Mutating a nanobody against a Fic family protein

An aspartate flanked by lysine and arginine side chains marked a charged, largely helical site on the target, a Fic family protein from a Syntrophomonadaceae bacterium. The binder was a nanobody of 119 residues. Every structure and every effect on binding described here was computed rather than measured.

Target sequence: MTAARAKEIVFTEEMICKLHFLFYNAIDSEQAGRYRSHQVFITGTEYVPPAPEEVPALMKDFTARLNEKKDRMHPVLFAAFAHRRLVDIHPFTDGNGRAARGKADR

Starting binder: QVKLEESGGGLVQAGRSLRLSCAASEHLDSFYAMGWFRQAPGKERESVAVIIISTGITSYADSVKGRFTISRDNAKKTLYLQMNSLKPEDTAVYYCAARPEDNLGYRSWGQGTQVTVSS

Predicted starting complex, target first:
């Protein structure tokens, strides 16, 4: 059995919300770091994001899957999985894609 | 084609309880998630509760937290909604629905069961 590494990261909903807060607070302080409370739609697609009441369960499942996969998956594939899933759940009113793409130039 | 059939609705006095059942034509493990929705007359349909089938993770609308509990019995292919401390505002048609995949919407819906809560 391999000893745990000193810098092992555990993904949590709190971490994701804090990341969104850091990125989005200057744009909209009311929504930054908070899951949306209303239904949203994505322009240019027939996909309808989950109802707001579903978001907490989906995000809890998502973070569990991230922790499951972080040591089993090639880093590039892991990043693609994390990005796609976050965009699909669409937990925030806005800033989902920008946060997922990293530092987008404004 | 997946079939979902709700039962257990009816007329009940405020403060009482009801348990809704949703029988599925397939094993529940074939779905990513299942949920209960409700629609009162003249209102839009709203999500009440959801369960992720593989993990058992749940979430609820704020208006029902602490009063309603979603659960399932995989052996019976049945989803449940235990509704305690019912209020007149819980009066609605309740629908069971299933998401087949994590990136798809709810593709299977039941016919609905009426719940009426009287004062």
């Amino acid at each position: 059995m391999t000893a745990a590494r000193a810098k092992e990261i555990v993904f949590t909903e709190e971490m994701i919300c804090k990341l969104h807060f850091l990125f989005y607070n200057a744009i909209d302080s009311e929504q930054a770091g908070r899951y949306r409370s209303h239904q949203v739609f994505i322009t240019g697609t027939e996909y309808v994001p989950p109802a707001p009441e579903e978001v907490p369960a989906l995000m809890k499942d998502f973070t569990a899957r991230l922790n499951e996969k972080k040591d089993r998956m090639h880093p590039v594939l892991f990043a693609a999985f994390a990005h796609r899933r976050l965009v699909d759940i669409h937990p925030f009113t806005d800033g989902n894609g920008r946060a997922a793409r990293g530092k987008a130039d404004r | 084609q997946v079939k979902l059939e709700e039962s257990g609705g009816g007329l009940v006095q405020a403060g009482r309880s009801l348990r809704l059942s949703c029988a599925a034509s397939e094993h529940l493990d074939s779905f990513y998630a299942m949920g209960w929705f409700r629609q009162a007359p003249g209102k839009e349909r709203e999500s009440v509760a959801v369960i992720i089938i593989s993990t058992g993770i749940t979430s609820y609308a704020d208006s029902v937290k602490g009063r309603f509990t979603i659960s399932r019995d995989n052996a019976k292919k049945t989803l449940y909604l235990q509704m305690n401390s019912l209020k007149p505002e819980d009066t609605a048609v309740y629908y069971c629905a299933a998401r087949p995949e994590d990136n798809l919407g709810y593709r299977s819906w039941g016919q609905g069961t009426q719940v009426t809560v009287s004062s």

Numbering is sequential along each chain, not by an antibody scheme, and residues are the binder's unless assigned to the target. That aspartate, target D61, initially met Y32 of CDR1 and I52 and I57 of CDR2, while R99 and Y106 of CDR3 engaged target E54.

The first mutant was Y32N/R99I/Y106R. Y32 had rested on target L58 and hydrogen-bonded to target D61 and R85, while R99 made a salt bridge and Y106 a hydrogen bond with target E54. The predicted affinity trailed that of the starting design, which was retained. No reliable pose emerged, perhaps because two aromatic rings and a charge pair had been removed together.

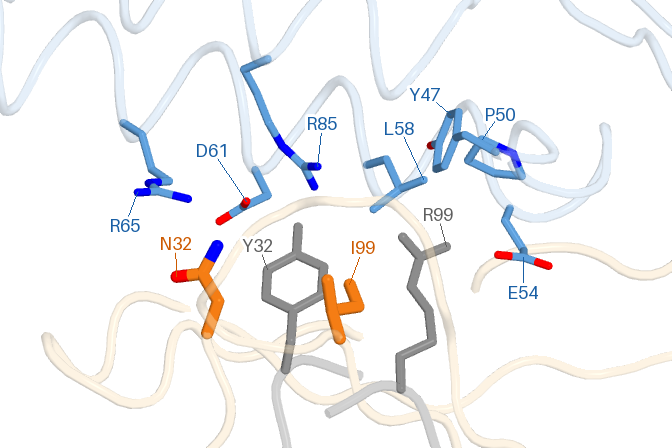
Y32N and R99I near target E54, L58, D61 and R85, with old side chains gray, new ones orange and target residues blue. Here and below, any dashes link polar atoms that lie close in one sampled model; the description keeps to bonds found in a majority of the models.

Y32K/I57W/S59I replaced the same tyrosine and two CDR2 residues. I57 had lain against target A57, K60 and D61, and S59 had hydrogen-bonded to the backbone of target E53. The combination was a predicted setback for binding and was dropped. Its placement was uncertain, but the larger CDR2 side chains may have crowded the helix, and isoleucine lacked serine's hydroxyl.

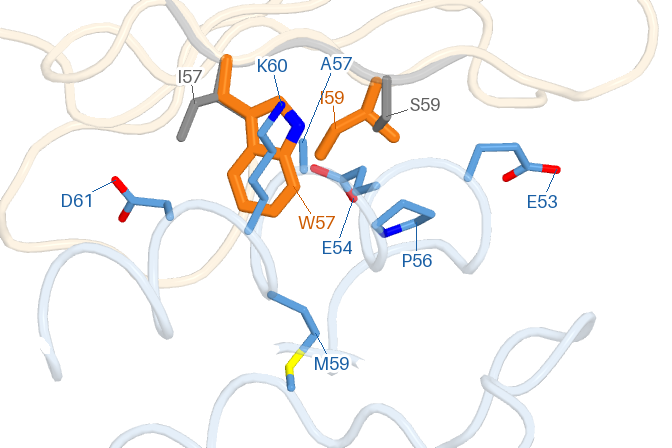
S59I and I57W laid onto the earlier pose, beside target E53, A57, K60 and D61.

S54R/T55S altered CDR2 where S54 had no lasting contact and T55 only grazed target D61. Once these mutations were made, the modelled interaction was strengthened, and this became the best design so far. R54 formed a salt bridge with target E68, though it also approached the like-charged target R65, and framework E46 no longer sat close to target E53. The new charge pair was a plausible cause, but neither mutation was tested alone.

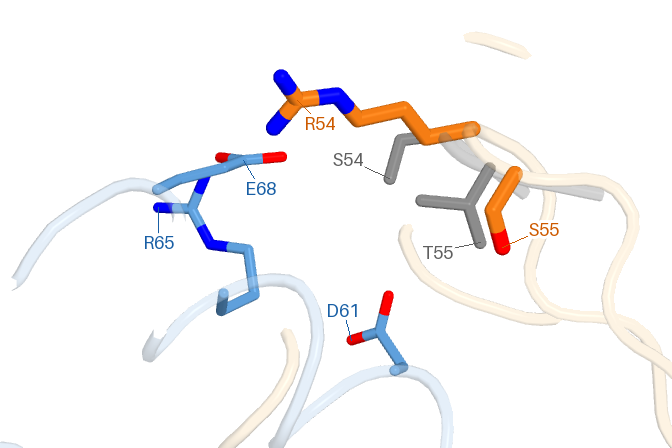
S54R and T55S with target D61, R65 and E68.

In Y32E/T58V/Y106K, charged residues replaced the tyrosines that had bonded to target D61, R85 and E54, and valine replaced a threonine that brushed target A57. With these mutations, the target was expected to be held more weakly, so they were discarded. No dependable pose was found. A glutamate at position 32 would probably have been repelled by target D61, besides giving up the ring's packing.

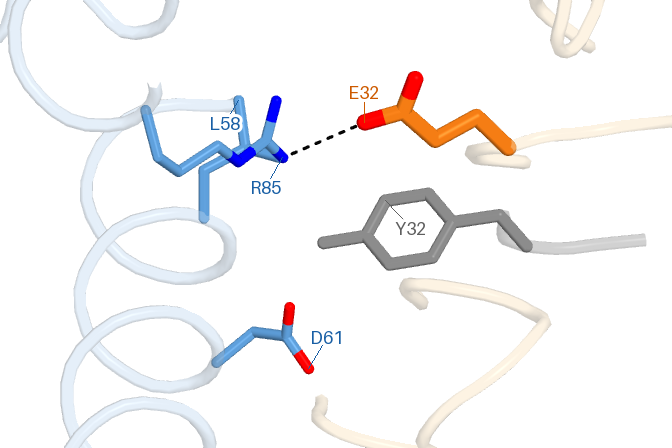
Y32E with target L58, D61 and R85.

The next change was S55T/S59Y. S55 had lightly touched target D61, and S59 had sat against target A57 while bonding to the backbone of target E53. The computed outcome was a decline in binding, and both serines stayed. The binder could not be placed with confidence. Since threonine at 55 had been accommodated at the start, a bulky tyrosine against the helix was the likelier culprit.

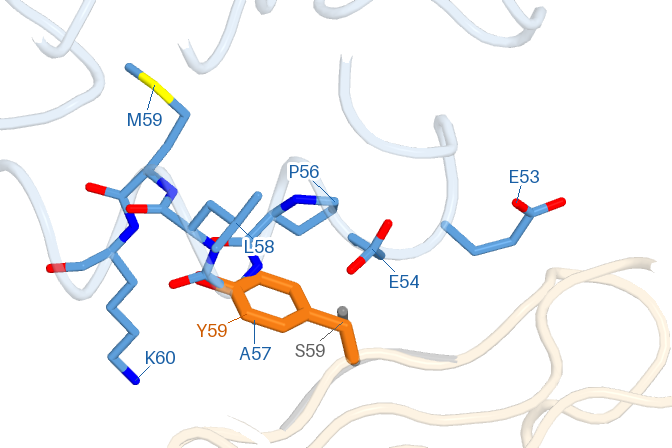
S59Y laid onto the earlier pose, near target E53, P56 and A57.

R99K/E101R/Y106G changed two partners of target E54, along with E101, which had no regular contact. The predicted association was strongly disfavored relative to the best design so far, and the mutant was rejected. It gave no trustworthy pose. A shorter cation, a reversed charge and a flexible glycine could each have unsettled CDR3, and their effects could not be separated.

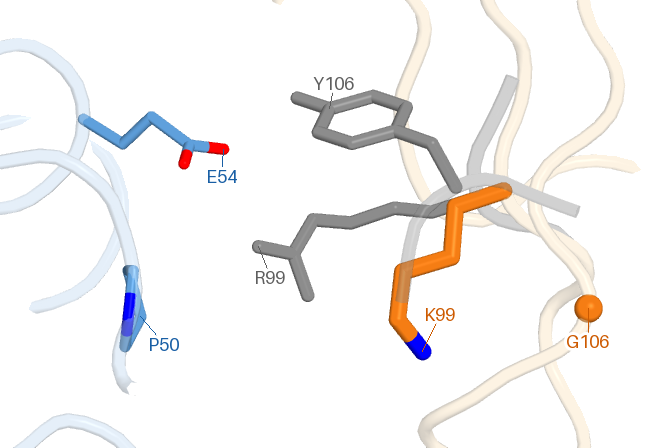
R99K and Y106G laid onto the earlier pose, with target P50 and E54.

S55D was a single mutation of the serine that skimmed target D61. Its predicted affinity fell far behind that of the best design so far, so serine was kept. Although the pose was unresolved, repulsion between neighboring carboxylates was the natural inference. Even a position making little contact could apparently be sensitive to charge.

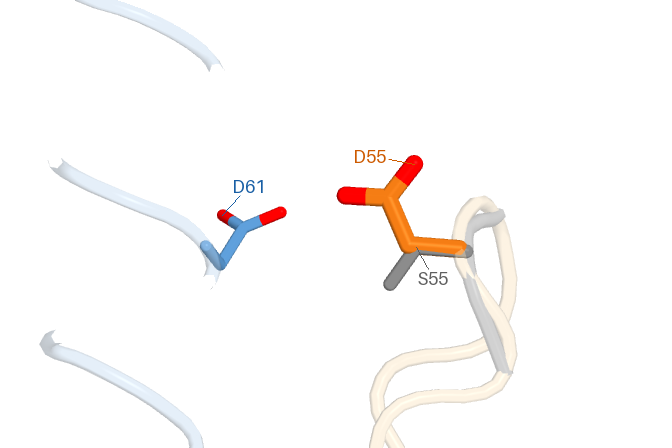
S55D laid onto the earlier pose, next to target D61.

T58S/N103T/G105Y involved peripheral residues. T58 had grazed target A57, N103 had brushed target R84, R85 and D88, and G105 had no stable partner. Introduced into the binder, the set was a predicted improvement and was carried forward. S58 still only grazed target A57, and neither T103 nor Y105 made a persistent contact, so the contacts did not explain the gain.

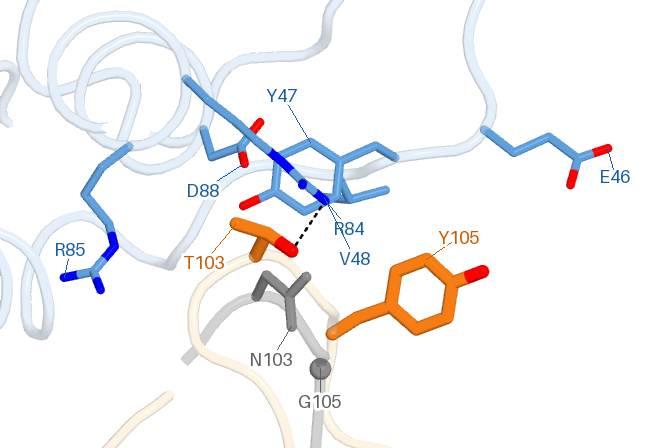
N103T and G105Y near target Y47, R84, R85 and D88.

Y32W/I52L/R99Y replaced two residues lying against target D61 and the arginine paired with target E54. Once it was made, the modelled interaction was severely undermined, and the mutant was set aside. No clear pose resulted. Tyrosine could not reproduce the salt bridge, and tryptophan and leucine, though chemically similar to their predecessors, may have fitted the helix poorly.

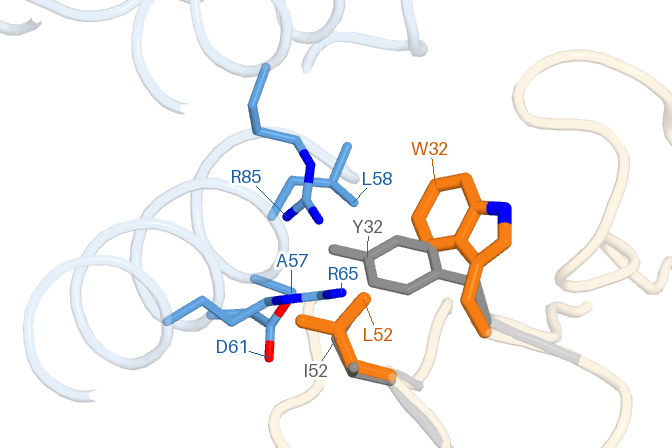
Y32W and I52L laid onto the earlier pose, with target A57, L58 and D61.

Y32I/D102Y removed the ring that covered target L58 and D61, and an aspartate then in only marginal contact with target R85. If adopted, it was expected to hold the target much more weakly, so it went no further. The binding geometry was uncertain. Every mutant lacking Y32 had fared worse, suggesting that its ring and hydroxyl suited this spot, although other mutations were always present.

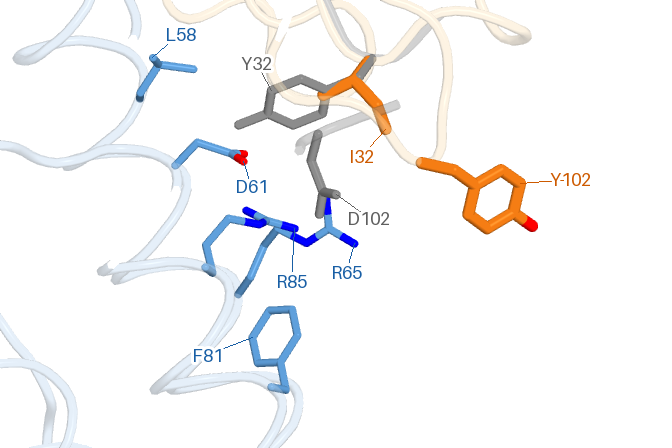
Y32I and D102Y laid onto the earlier pose, near target L58, D61 and R85.

Y106G was then made alone, deleting a ring that had leaned on target E54 and hydrogen-bonded to it. The computed result was an improvement in binding, giving a new best design so far. G106 made no lasting contact, but Y105 now lay against target D88 and hydrogen-bonded to it, and framework S47 met target E53. Glycine probably let the loop settle differently. The earlier loss with R99K/E101R/Y106G may therefore have reflected the other mutations, or a background that lacked Y105.

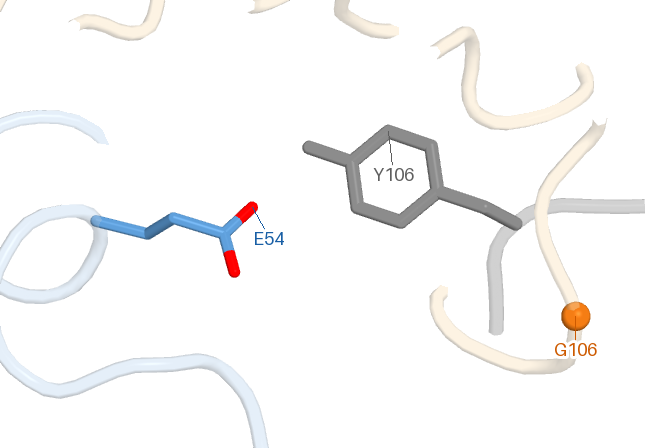
Y106G beside target E54.

S59R/T103I changed a serine that bonded to the backbone of target E53 and A57, and a threonine that just reached target R85. For this mutant, the modelled association was heavily disfavored, and neither mutation was kept. R59 still touched target P56 and A57 but made no backbone bonds. I103 gained packing against target D88 and I89, and E101 paired with target R85, while Y32 and L104 lost contact with that arginine. The lost interactions, including serine's hydrogen bonds, seemingly outweighed the additions.

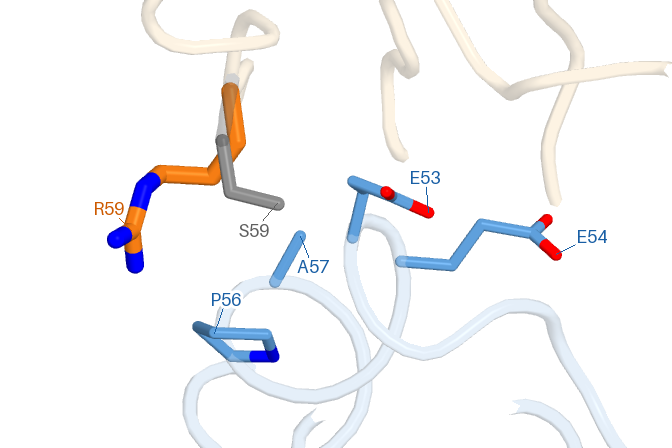
S59R with target E53, E54, P56 and A57.

I57Q/D102E replaced the isoleucine spanning target A57, K60 and D61, and lengthened an aspartate by then paired with target R65. The predicted affinity was below that of the best design so far, which stood. Q57 touched only target K60. E102 formed salt bridges with target R65 and R85, but Y32 and L104 again lost target R85. An extra charge pair apparently did not compensate for reduced packing.

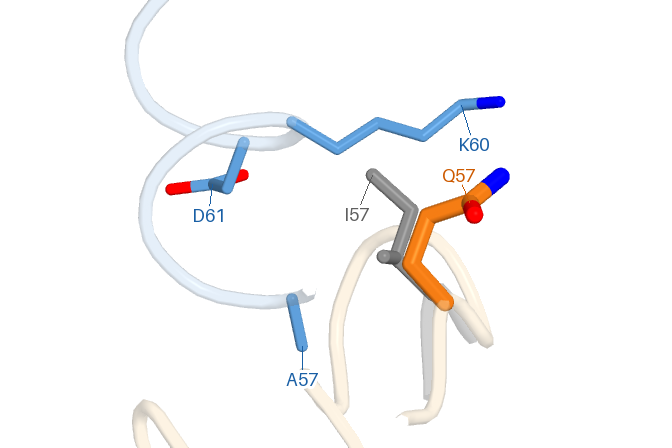
I57Q with target A57, K60 and D61.

I52R/T103S/L104F altered two loops. I52 had covered target A57 and D61, T103 had grazed target R85, and L104 had nestled among target Y47, L58, R85, D88 and I89. With these mutations in place, the predicted interaction was greatly weakened, and they were abandoned. No reliable pose was obtained. Arginine may have been too long for the helix face, or phenylalanine too large for the leucine's niche.

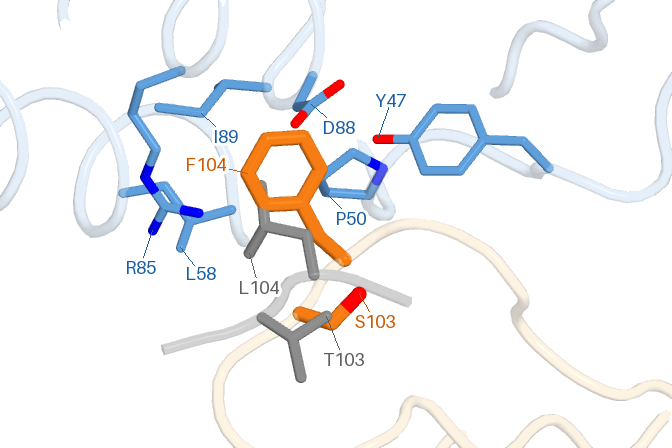
L104F and T103S near target Y47, L58, R85, D88 and I89.

V50Y/I52H/T103S combined that mutation at 103 with rings in CDR2, where V50 had rested against target E54 and I52 against target A57 and D61. The target was expected to be held far more loosely, and the mutant was not adopted. Its pose was also undetermined. Both mutants at 52 were consistent with a preference for compact aliphatic residues, but both also carried T103S, so the cause remained open.

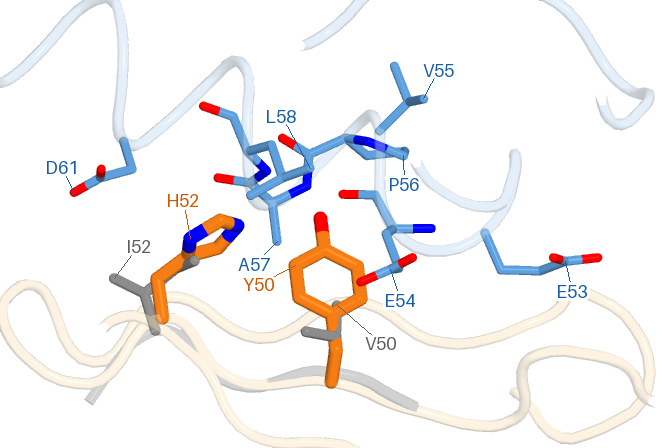
V50Y and I52H laid onto the earlier pose, with target E54, A57 and D61.

T103L/L104Q/Y105D changed three consecutive CDR3 residues. T103 had scarcely met target R85, L104 had occupied the niche by target Y47 and I89, and Y105 had touched target Y47 and bonded to target D88. The predicted outcome was improved binding, and all three were kept. L103 now packed against target Y47, R85, D88 and I89, Q104 touched target Y47 and hydrogen-bonded to target D88, and D105 had no steady partner. E101 and D102 gained salt bridges to target R85 and R84, respectively. The hydrophobic and polar roles seemed to have moved back one position, perhaps aligning the loop's acids with the arginines, though no single mutation could be credited.

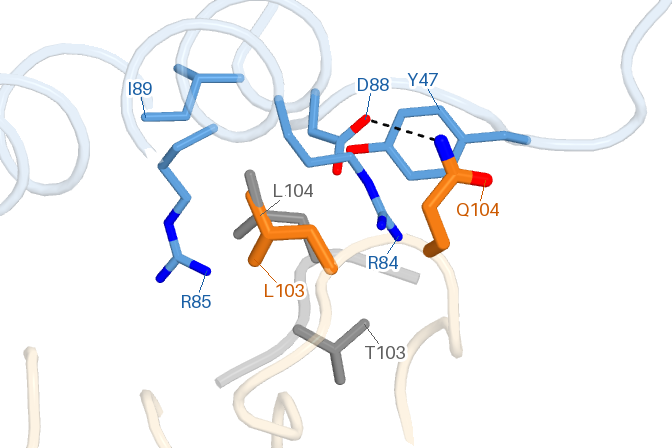
L104Q and T103L with target Y47, R84, R85, D88 and I89, the old binder laid onto the new pose.

This mutant was the best design overall, with a confidently modelled interface and predicted binding far better than at the start. It differed from the starting binder by S54R/T55S/T58S/N103L/L104Q/G105D/Y106G.

Final binder: QVKLEESGGGLVQAGRSLRLSCAASEHLDSFYAMGWFRQAPGKERESVAVIIIRSGISSYADSVKGRFTISRDNAKKTLYLQMNSLKPEDTAVYYCAARPEDLQDGRSWGQGTQVTVSS

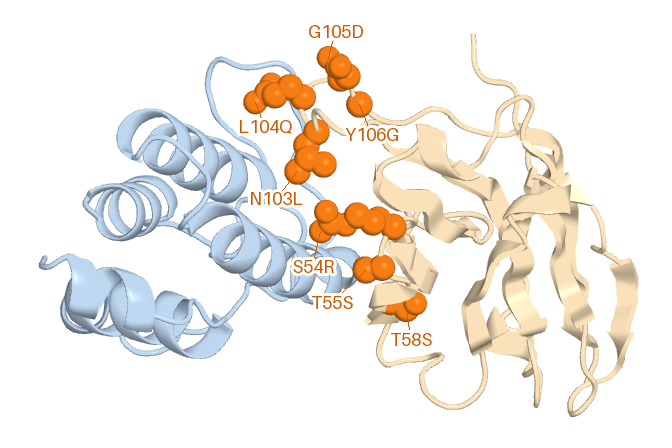
The final complex, with the target pale blue, the binder pale orange and side chains that differ from the start as orange spheres.

The predictions favored a close fit along the target helix bearing A57 and D61: tyrosine at 32, compact aliphatic residues at 50, 52 and 57, and serine at 59 to bond with the backbone. Around this they favored complementary charges, with R54 facing target D61 and E68, R99 and R107 facing target E54, and E101 and D102 facing target R65, R84 and R85. In CDR3 they favored a leucine at 103 or 104 against target Y47 and I89, an adjacent hydrogen-bond donor for target D88, and glycine at 106 in the remodelled loop. The clearest thing to avoid was aspartate at 55, beside target D61. On the weaker evidence of combined mutations, the predictions also disfavored replacing Y32 or R99, placing glutamine at 57, and adding bulk at 50, 52, 57 or 59.